The target is a NIPSNAP domain-containing protein from Pseudomonadota: MIGVGRSAQIIGDPQAAMAFAASMTEHIKGWPGVQRATCWASLAGATGTVAWWLEMTDLAAFEALNTAIASDKTYWAKVTEARDKGYFAPQSFHDNLMRQVA

The starting binder is an antibody Fv: VH: QVQLVQSGAEVKKPGESLKISCKGSGYTFTNYWIGWVRQKPGKGLEWVGIIHLGGSYKRYSPSFQGLVTFSADKSSSTAYLQWSSLQASDTAIYYCARISPHGDDGGRAVWGQGTTVTVSS VL: QSVLTQPPSASGTPGQRVTISCSGGSSNIGDFGVNWYQQLPATAPKLLIYNDDERPSGVSDRFSGSKSGTSASLAISGLQSVDEADYFCAARDSSSEDLLFGGGTKLTVL

Computed backbone of the complex, before any changes:
Amino acid sequence: MIGVGRSAQIIGDPQAAMAFAASMTEHIKGWPGVQRATCWASLAGATGTVAWWLEMTDLAAFEALNTAIASDKTYWAKVTEARDKGYFAPQSFHDNLMRQVA
Amino acid sequence: QVQLVQSGAEVKKPGESLKISCKGSGYTFTNYWIGWVRQKPGKGLEWVGIIHLGGSYKRYSPSFQGLVTFSADKSSSTAYLQWSSLQASDTAIYYCARISPHGDDGGRAVWGQGTTVTVSS
Amino acid sequence: QSVLTQPPSASGTPGQRVTISCSGGSSNIGDFGVNWYQQLPATAPKLLIYNDDERPSGVSDRFSGSKSGTSASLAISGLQSVDEADYFCAARDSSSEDLLFGGGTKLTVL
């Protein structure tokens, strides 16, 4: 099992940013090779943090998706919306690729 | 124009091997997956599984696990469905379909014309 | 038997509205968008509706889809003889990566 994480800081309207995050989560949940997709908002600590977490079958699934994502027009339209609406701080995006230990 | 062209009809005997093809054109193959669908005579559609044309990612429906093998040739933009030992119950039309990253196959799905496989003694 | 249940047949006369149902569960239709396919005799399936109610470019607006809970419906208005075909619903399953198909509905135009 491979875990794919992305986090970002909300800088725009929090309600709109979270609605966008939910919409993106529903979209990426349907990608081939994605077994689970969730989105989390900080409750304490780094306030305003949103984190997406994907569980993928293996590195082959991740490699296939990473190559094929260029043709996902809906995904890129959502990315453009987030940028144009200013939902997240551009320099706050952090990505992690992790393997399952337990 | 995006197209999937499948190999011609096959007539085989039980126990024989078979490899059928699905050749894509008009798009970047590594940006998509190929799904395989079986339709037995007079029956509905059954999901066989999915392969990425890079060849590393494959997922078989549980009903087909161990019965078929997926492969791909990236240089010829061709996906393959293969049996090592055909059975009469494999008699069907086999379709390939292009699967987009959207996961729901919306208006972007493209189907091949199908390959008829007949297995009889 | 199919996890997605469709009536095996439906019929109507030219100009009428016909609906075709597709019943599933929370782990498929409840969680994922429903696609509808038309299959004319001896041809590959053609996508009519995706994501419950969206039409691809080039599909007539006589075709519409809807979903309520774990049940989906395809409606064909202004029925024409060329609509005589098999119709299949499809949805992904959350417990697997498999695409599920309904058993199909044979539409006869009387």
């Amino acid at each position: 099992m491979i875990g794919v994480g992305r986090s970002a800081q909300i800088i725009g309207d929090p309600q709109a940013a979270m609605a966008f995050a939910a919409s993106m989560t529903e979209h990426i949940k349907g990608w081939p090779g994605v077994q689970r997709a969730t989105c989390w908002a900080s409750l304490a600590g780094a306030t305003g943090t949103v984190a997406w977490w994907l569980e993928m079958t293996d590195l082959a699934a991740f490699e296939a998706l990473n190559t094929a994502i260029a043709s996902d027009k809906t995904y890129w339209a959502k990315v453009t919306e987030a940028r144009d609406k200013g939902y997240f701080a551009p320099q706050s995006f952090h990505d992690n690729l992790m393997r399952q230990v337990a | 124009q995006v197209q999937l062209v499948q190999s011609g009809a096959e007539v085989k005997k039980p126990g024989e091997s078979l490899k059928i093809s699905c050749k894509g054109s008009g798009y970047t193959f590594t940006n998509y997956w190929i799904g395989w669908v079986r339709q037995k005579p007079g029956k509905g559609l059954e999901w066989v599984g999915i392969i990425h044309l890079g060849g590393s990612y494959k997922r078989y429906s549980p009903s087909f696990q161990g019965l078929v093998t997926f492969s791909a040739d990236k240089s010829s933009s061709t996906a393959y469905l293969q049996w090592s030992s055909l059975q009469a119950s494999d008699t069907a039309i086999y379709y390939c379909a292009r699967i987009s990253p959207h996961g729901d196959d919306g208006g972007r799905a493209v189907w091949g014309q199908g390959t008829t496989v007949t297995v009889s003694s | 038997q199919s996890v997605l249940t469709q009536p095996p047949s439906a019929s109507g006369t030219p100009g009428q509205r016909v609906t075709i149902s597709c019943s599933g569960g929370s782990s498929n239709i409840g969680d994922f968008g429903v696609n509808w396919y038309q299959q004319l005799p001896a041809t590959a399936p053609k996508l009519l509706i995706y994501n419950d109610d969206e039409r691809p470019s080039g599909v007539s607006d006589r075709f519409s889809g809807s979903k309520s809970g774990t049940s989906a419906s395809l409606a064909i208005s202004g029925l024409q003889s060329v609509d005589e075909a098999d119709y299949f619903c499809a949805a992904r399953d959350s417990s697997s990566e498999d695409l599920l198909f309904g058993g199909g509905t044979k539409l006869t135009v009387l």

The site joins two stretches of the target. One runs from a helix bearing H27, K29 and G30 into a loop containing W31, P32 and G33. The other is a largely helical surface from A60 to T74, rich in alanine and more polar around S71 and D72. Binder residues are marked heavy or light, with numbering sequential along each chain. All structures and outcomes here are computational predictions, and none comes from an assay. Each candidate is made from, and compared with, the best design so far, called the reference.

Heavy H52F, in CDR-H2, ranks far worse than the starting design. The histidine rests against target A64. Phenylalanine keeps a flat ring but lacks the polar nitrogens, and the candidate has no reliable pose from which to read new contacts.

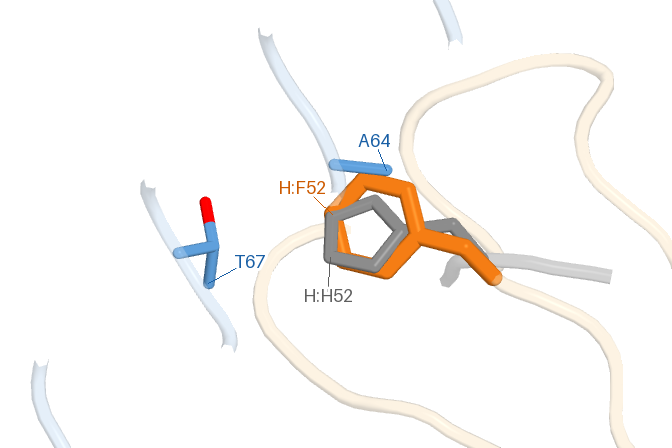
Heavy H52F near target A64 and T67, with the old side chain gray, the new one orange and target residues blue. Here and below, any dashes link polar atoms that lie close in one sampled model; the text counts only contacts that most of the models share.

Heavy W33Y, in CDR-H1, is strongly disfavored by the calculation. The tryptophan spans both stretches of the site, touching target P32, A64, L65 and A68. A smaller ring may cover less of this nonpolar patch in the starting design, although the model cannot place the candidate with confidence.

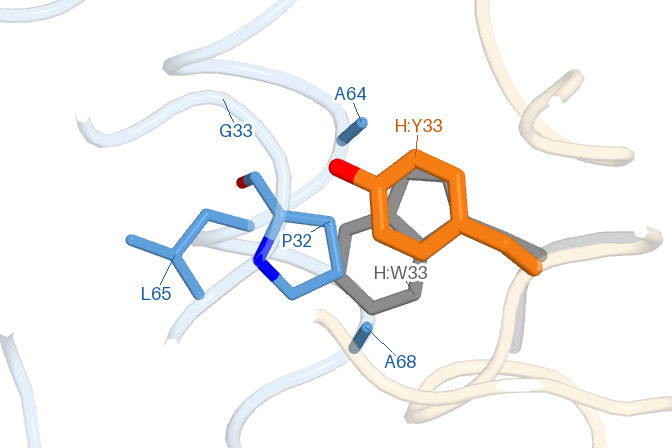
Heavy W33Y overlaid on the reference pose, with target P32, A64, L65 and A68.

Heavy T30K with heavy Y57S is predicted to weaken binding greatly. The CDR-H1 threonine only grazes target A64, T67 and A68, whereas the CDR-H2 tyrosine lies against target G33, A60 and A61. Losing that ring is a plausible cost, but the pose is uncertain and the two effects cannot be separated.

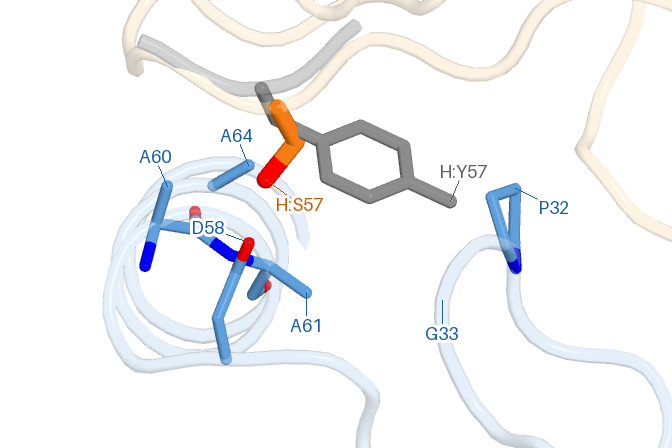
Heavy Y57S overlaid on the reference pose, with target G33, A60 and A61.

Heavy I99H and heavy P101V, both in CDR-H3, together underperform badly in silico. The isoleucine brushes target P32, and the proline meets target A68 and D72. Added polarity or a less constrained loop could be responsible, and no dependable structure emerges to decide between them.

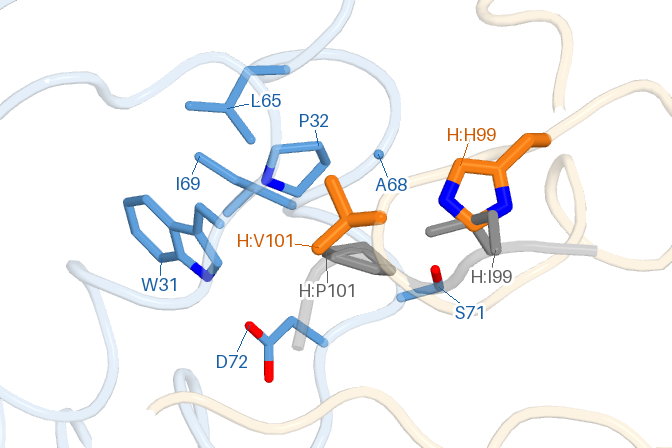
Heavy I99H and P101V near target P32, A68 and D72.

Heavy W33Y combined with light F32Y is predicted to stabilize the complex, and this candidate becomes the reference. Heavy Y33 keeps target P32, A64 and A68 but gives up L65, which heavy P101 now touches, while heavy Y57 gains target A64. In CDR-L1, light Y32 retains the contact with target K29 and extends to G30. Since heavy W33Y alone fares so poorly, the light-chain tyrosine evidently helps in its presence. Whether it would help alone is untested.

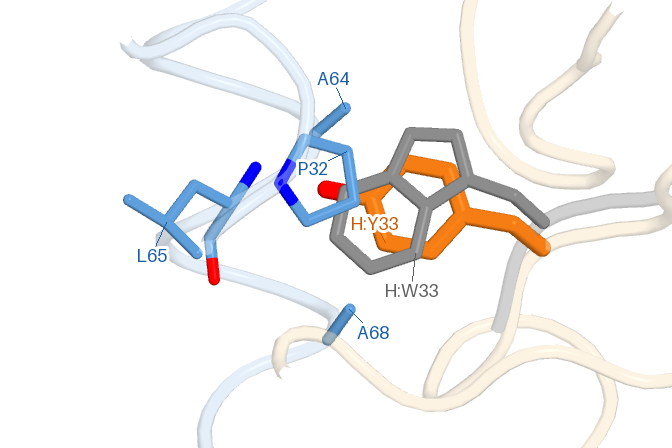
Heavy W33Y near target P32, A64, L65 and A68.

Heavy Y57R with heavy P101Q ranks far below this new reference. The tyrosine donates a hydrogen bond to the backbone of target G33 and covers A60, A61 and A64. The proline nestles among target W31, L65, A68, S71 and D72. Flexible polar side chains probably suit these largely nonpolar surfaces poorly, though their placement is unresolved.

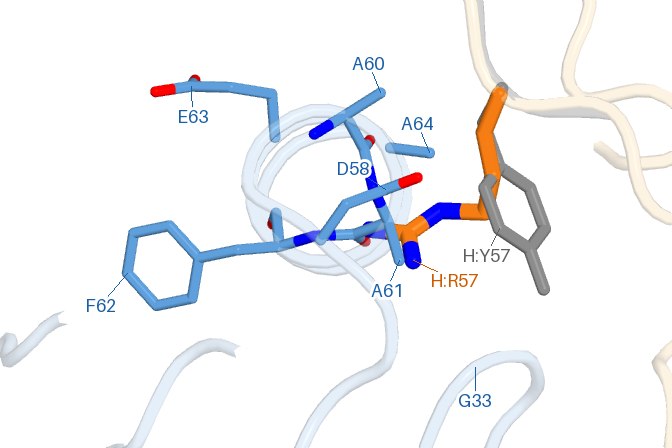
Heavy Y57R overlaid on the reference pose, with target G33, A60, A61 and A64.

Heavy H52F, tried on this background, is predicted to destabilize the complex severely. The histidine now touches both target A64 and T67, and replacing it again leaves the binding geometry uncertain.

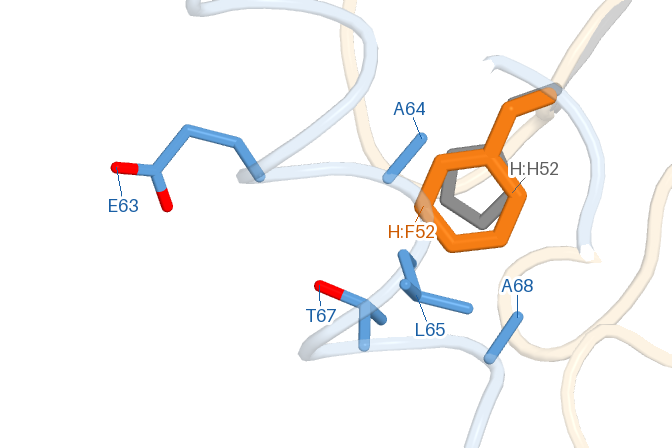
Heavy H52F overlaid on the reference pose, with target A64 and T67.

Heavy Y57H is heavily disfavored by the calculation and yields no trustworthy pose. Histidine is aromatic, but it may be too short to reach the backbone of target G33 while covering A60, A61 and A64 as tyrosine does.

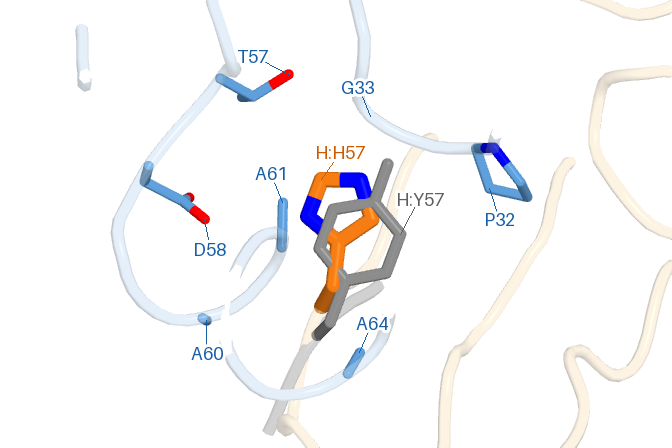
Heavy Y57H overlaid on the reference pose, with target G33, A60, A61 and A64.

Light R92K, in CDR-L3, is predicted to strengthen binding and is carried forward. Arginine forms hydrogen bonds to the backbone of target G30 and W31. Lysine keeps the bond to G30 and also packs against that residue, while heavy S100 gains contact with target S71. The slimmer cation may fit more closely where the target helix gives way to the loop.

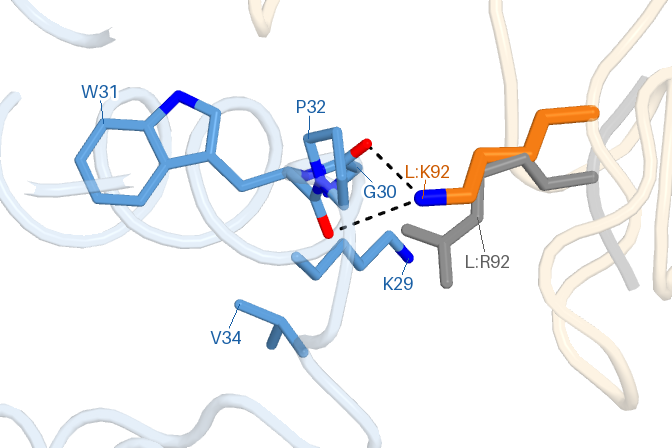
Light R92K near target K29, G30 and W31.

Light Y32Q with light K92S ranks far worse. The pair removes both the ring lying on target K29 and G30 and the amine bonded to the G30 backbone. This presumably loosens the light chain's hold, but the new contacts are unknown and neither mutation can be singled out.

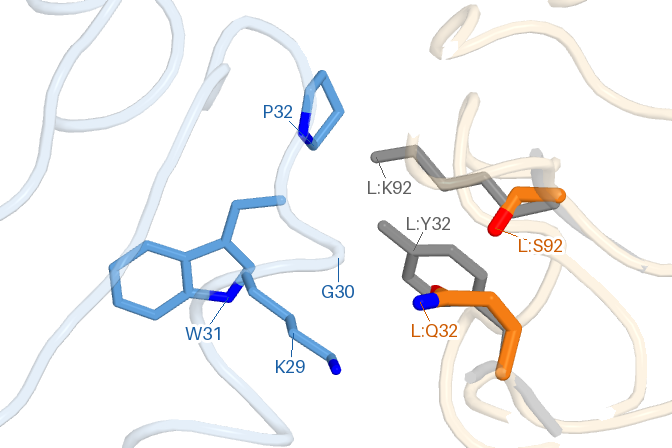
Light Y32Q and K92S overlaid on the reference pose, with target K29 and G30.

Heavy G103K, in CDR-H3, underperforms by a wide margin in silico. Neither residue makes a persistent contact with the target. Heavy S100 loses target S71, and heavy R108 no longer lies near the like charge of target K73, which should be a relief. These mixed changes explain little, and the loop may simply need glycine's backbone freedom.

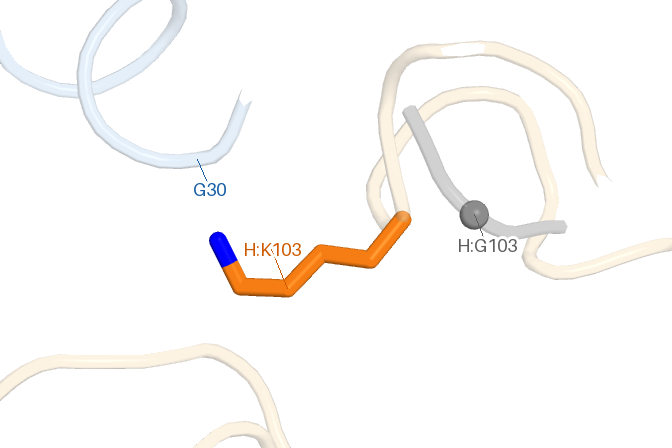
Heavy G103K, shown with target G30.

Heavy H102S is favored by the calculation and joins the reference. This CDR-H3 histidine is hydrogen-bonded to target D72 in the starting design, but by now leans on target H27 instead. Serine only skims target H27, W31 and D72. No added contact accounts for the gain, so reduced bulk is a tentative explanation.

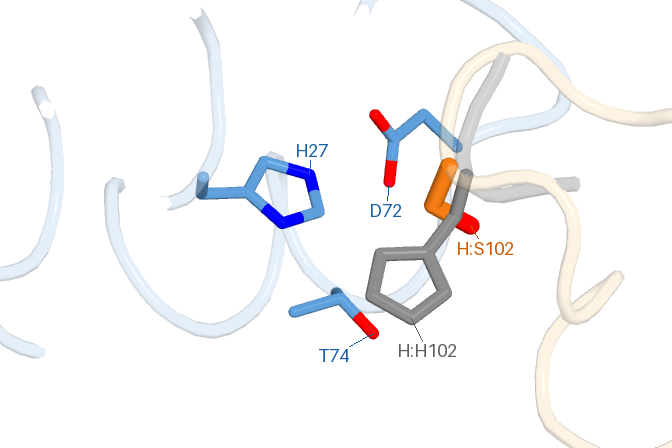
Heavy H102S near target H27, D72 and T74.

Heavy H52F, applied to the updated reference, ranks worse. Here phenylalanine can be placed, and it meets target A64 and T67 just as histidine does. However, the backbone of heavy N31 loses its hydrogen bond to target S71, suggesting that a ring can preserve local packing yet disturb a neighboring loop.

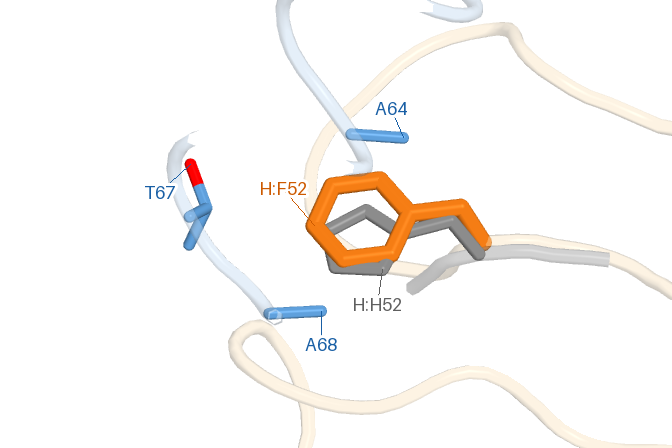
Heavy H52F near target A64, T67 and A68.

Heavy P101F with light Y32W is predicted to weaken binding sharply. The phenylalanine trades target L65 for P32, and the tryptophan trades target G30 for Q35. Hydrogen bonds appear from heavy S102 to target T74 and from light K92 to the backbone of target K29, and heavy N31 bonds to target S71 through its side chain instead of its backbone. Meanwhile, heavy Y57 loses target P32 and heavy S100 loses target S71. The new bonds apparently do not repay the packing disturbed by one or both larger rings.

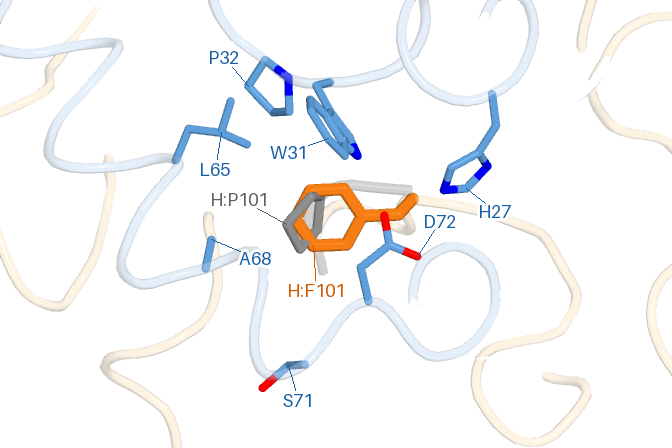
Heavy P101F near target W31, P32, L65, A68 and D72.

Heavy G103K, now next to heavy S102, is again strongly disfavored, this time without a credible pose. As the glycine has no lasting target contact, the result fits a role in shaping the loop.

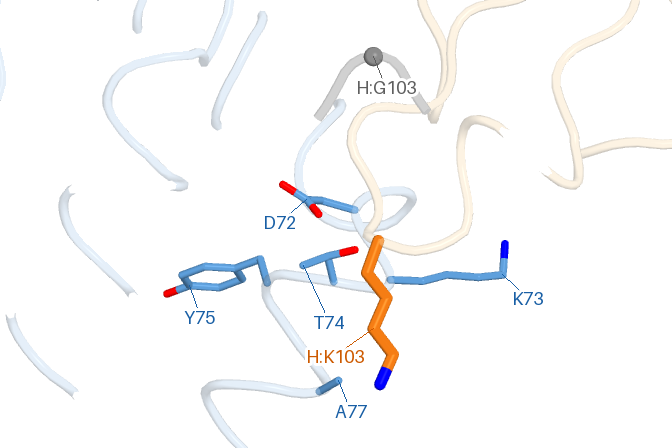
Heavy G103K overlaid on the reference pose, with target D72, K73 and T74.

Heavy Y33Q is predicted to destabilize the complex greatly. In the reference, the tyrosine rests on target P32 and A68 and forms a hydrogen bond to the backbone of L65. Glutamine can also form hydrogen bonds, so the missing ring is a likely cause, although no firm structure confirms it.

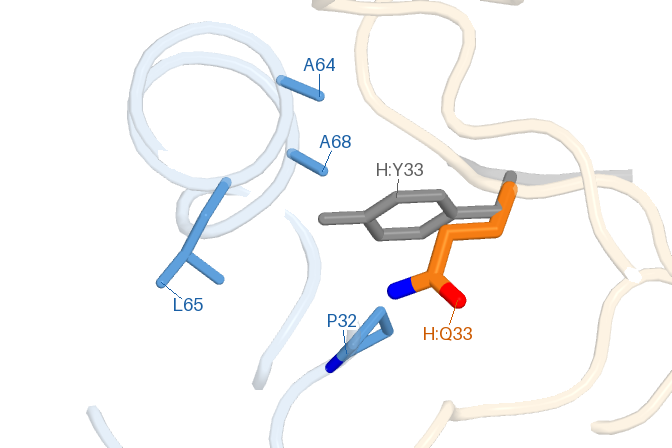
Heavy Y33Q overlaid on the reference pose, with target P32, L65 and A68.

Heavy Y33R with heavy Y57H ranks far worse, and its orientation on the target is unclear. Both tyrosines touch target P32, and they bond to the target backbone at L65 and G33, respectively. Heavy Y57H is already costly alone on an earlier reference, so the arginine's share is unknown.

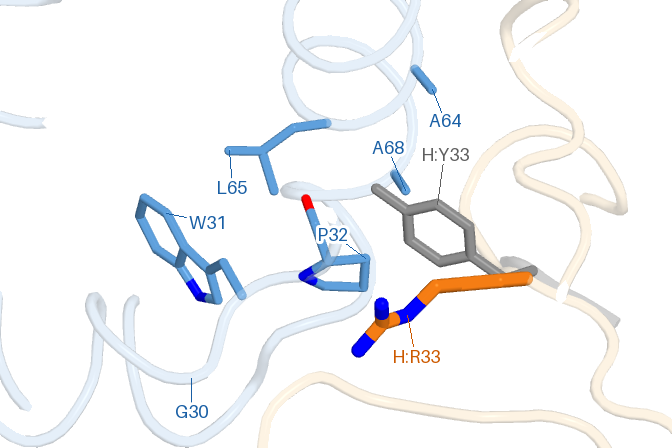
Heavy Y33R overlaid on the reference pose, with target P32, L65 and A68.

Heavy S102T underperforms in silico. Threonine packs against target H27, which serine merely brushes. Histidine makes that contact too and also ranks below serine, suggesting that extra bulk here is unhelpful.

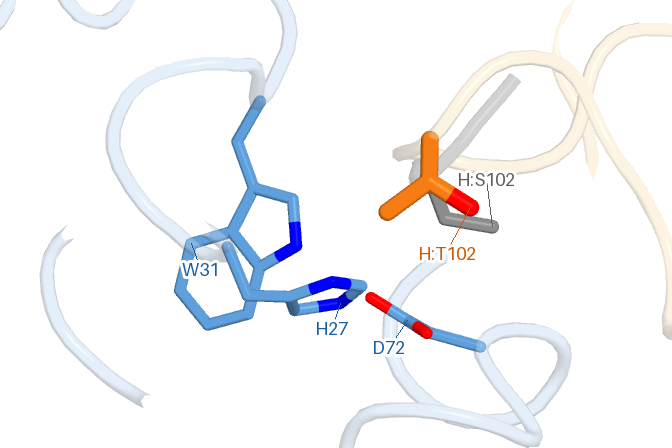
Heavy S102T near target H27, W31 and D72.

The best design carries heavy W33Y, heavy H102S, light F32Y and light R92K. It ranks far better than the start, and its interface is predicted with confidence.

Its sequence is: VH: QVQLVQSGAEVKKPGESLKISCKGSGYTFTNYYIGWVRQKPGKGLEWVGIIHLGGSYKRYSPSFQGLVTFSADKSSSTAYLQWSSLQASDTAIYYCARISPSGDDGGRAVWGQGTTVTVSS VL: QSVLTQPPSASGTPGQRVTISCSGGSSNIGDYGVNWYQQLPATAPKLLIYNDDERPSGVSDRFSGSKSGTSASLAISGLQSVDEADYFCAAKDSSSEDLLFGGGTKLTVL

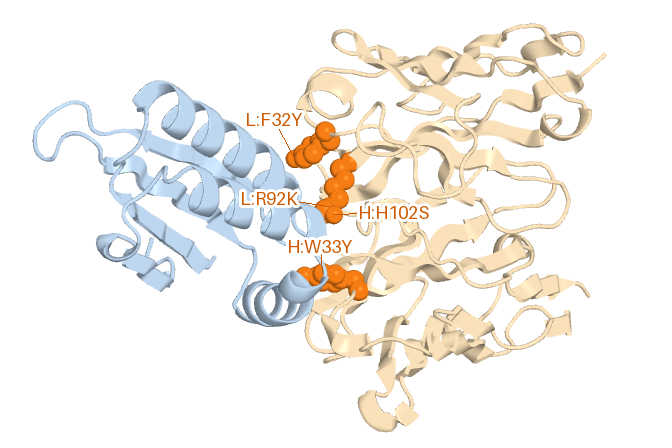
The final complex, with the target pale blue, the binder pale orange and the mutated side chains as orange spheres.

Against this target, the predictions favor rings that cover small nonpolar residues while forming hydrogen bonds to the backbone. Heavy Y33 and Y57 do both around target P32 and the alanine-rich helix, although heavy Y33 is favored only alongside light Y32. Heavy H52 is preferred to phenylalanine against target A64 and T67, and compact heavy P101 fits among target W31, L65, A68 and D72. Heavy N31, Y32 and S100 gather at target S71. At the other stretch, light Y32 covers target K29 and G30, light K92 bonds to the G30 backbone, and light D31 forms a salt bridge with target K29.

The calculations also favor keeping CDR-H3 small at heavy S102 and G103. They argue against exchanging the interface tyrosines at heavy 33 and 57 for shorter or flexible polar residues, and against enlarging heavy P101 and light Y32 together, even when doing so adds hydrogen bonds.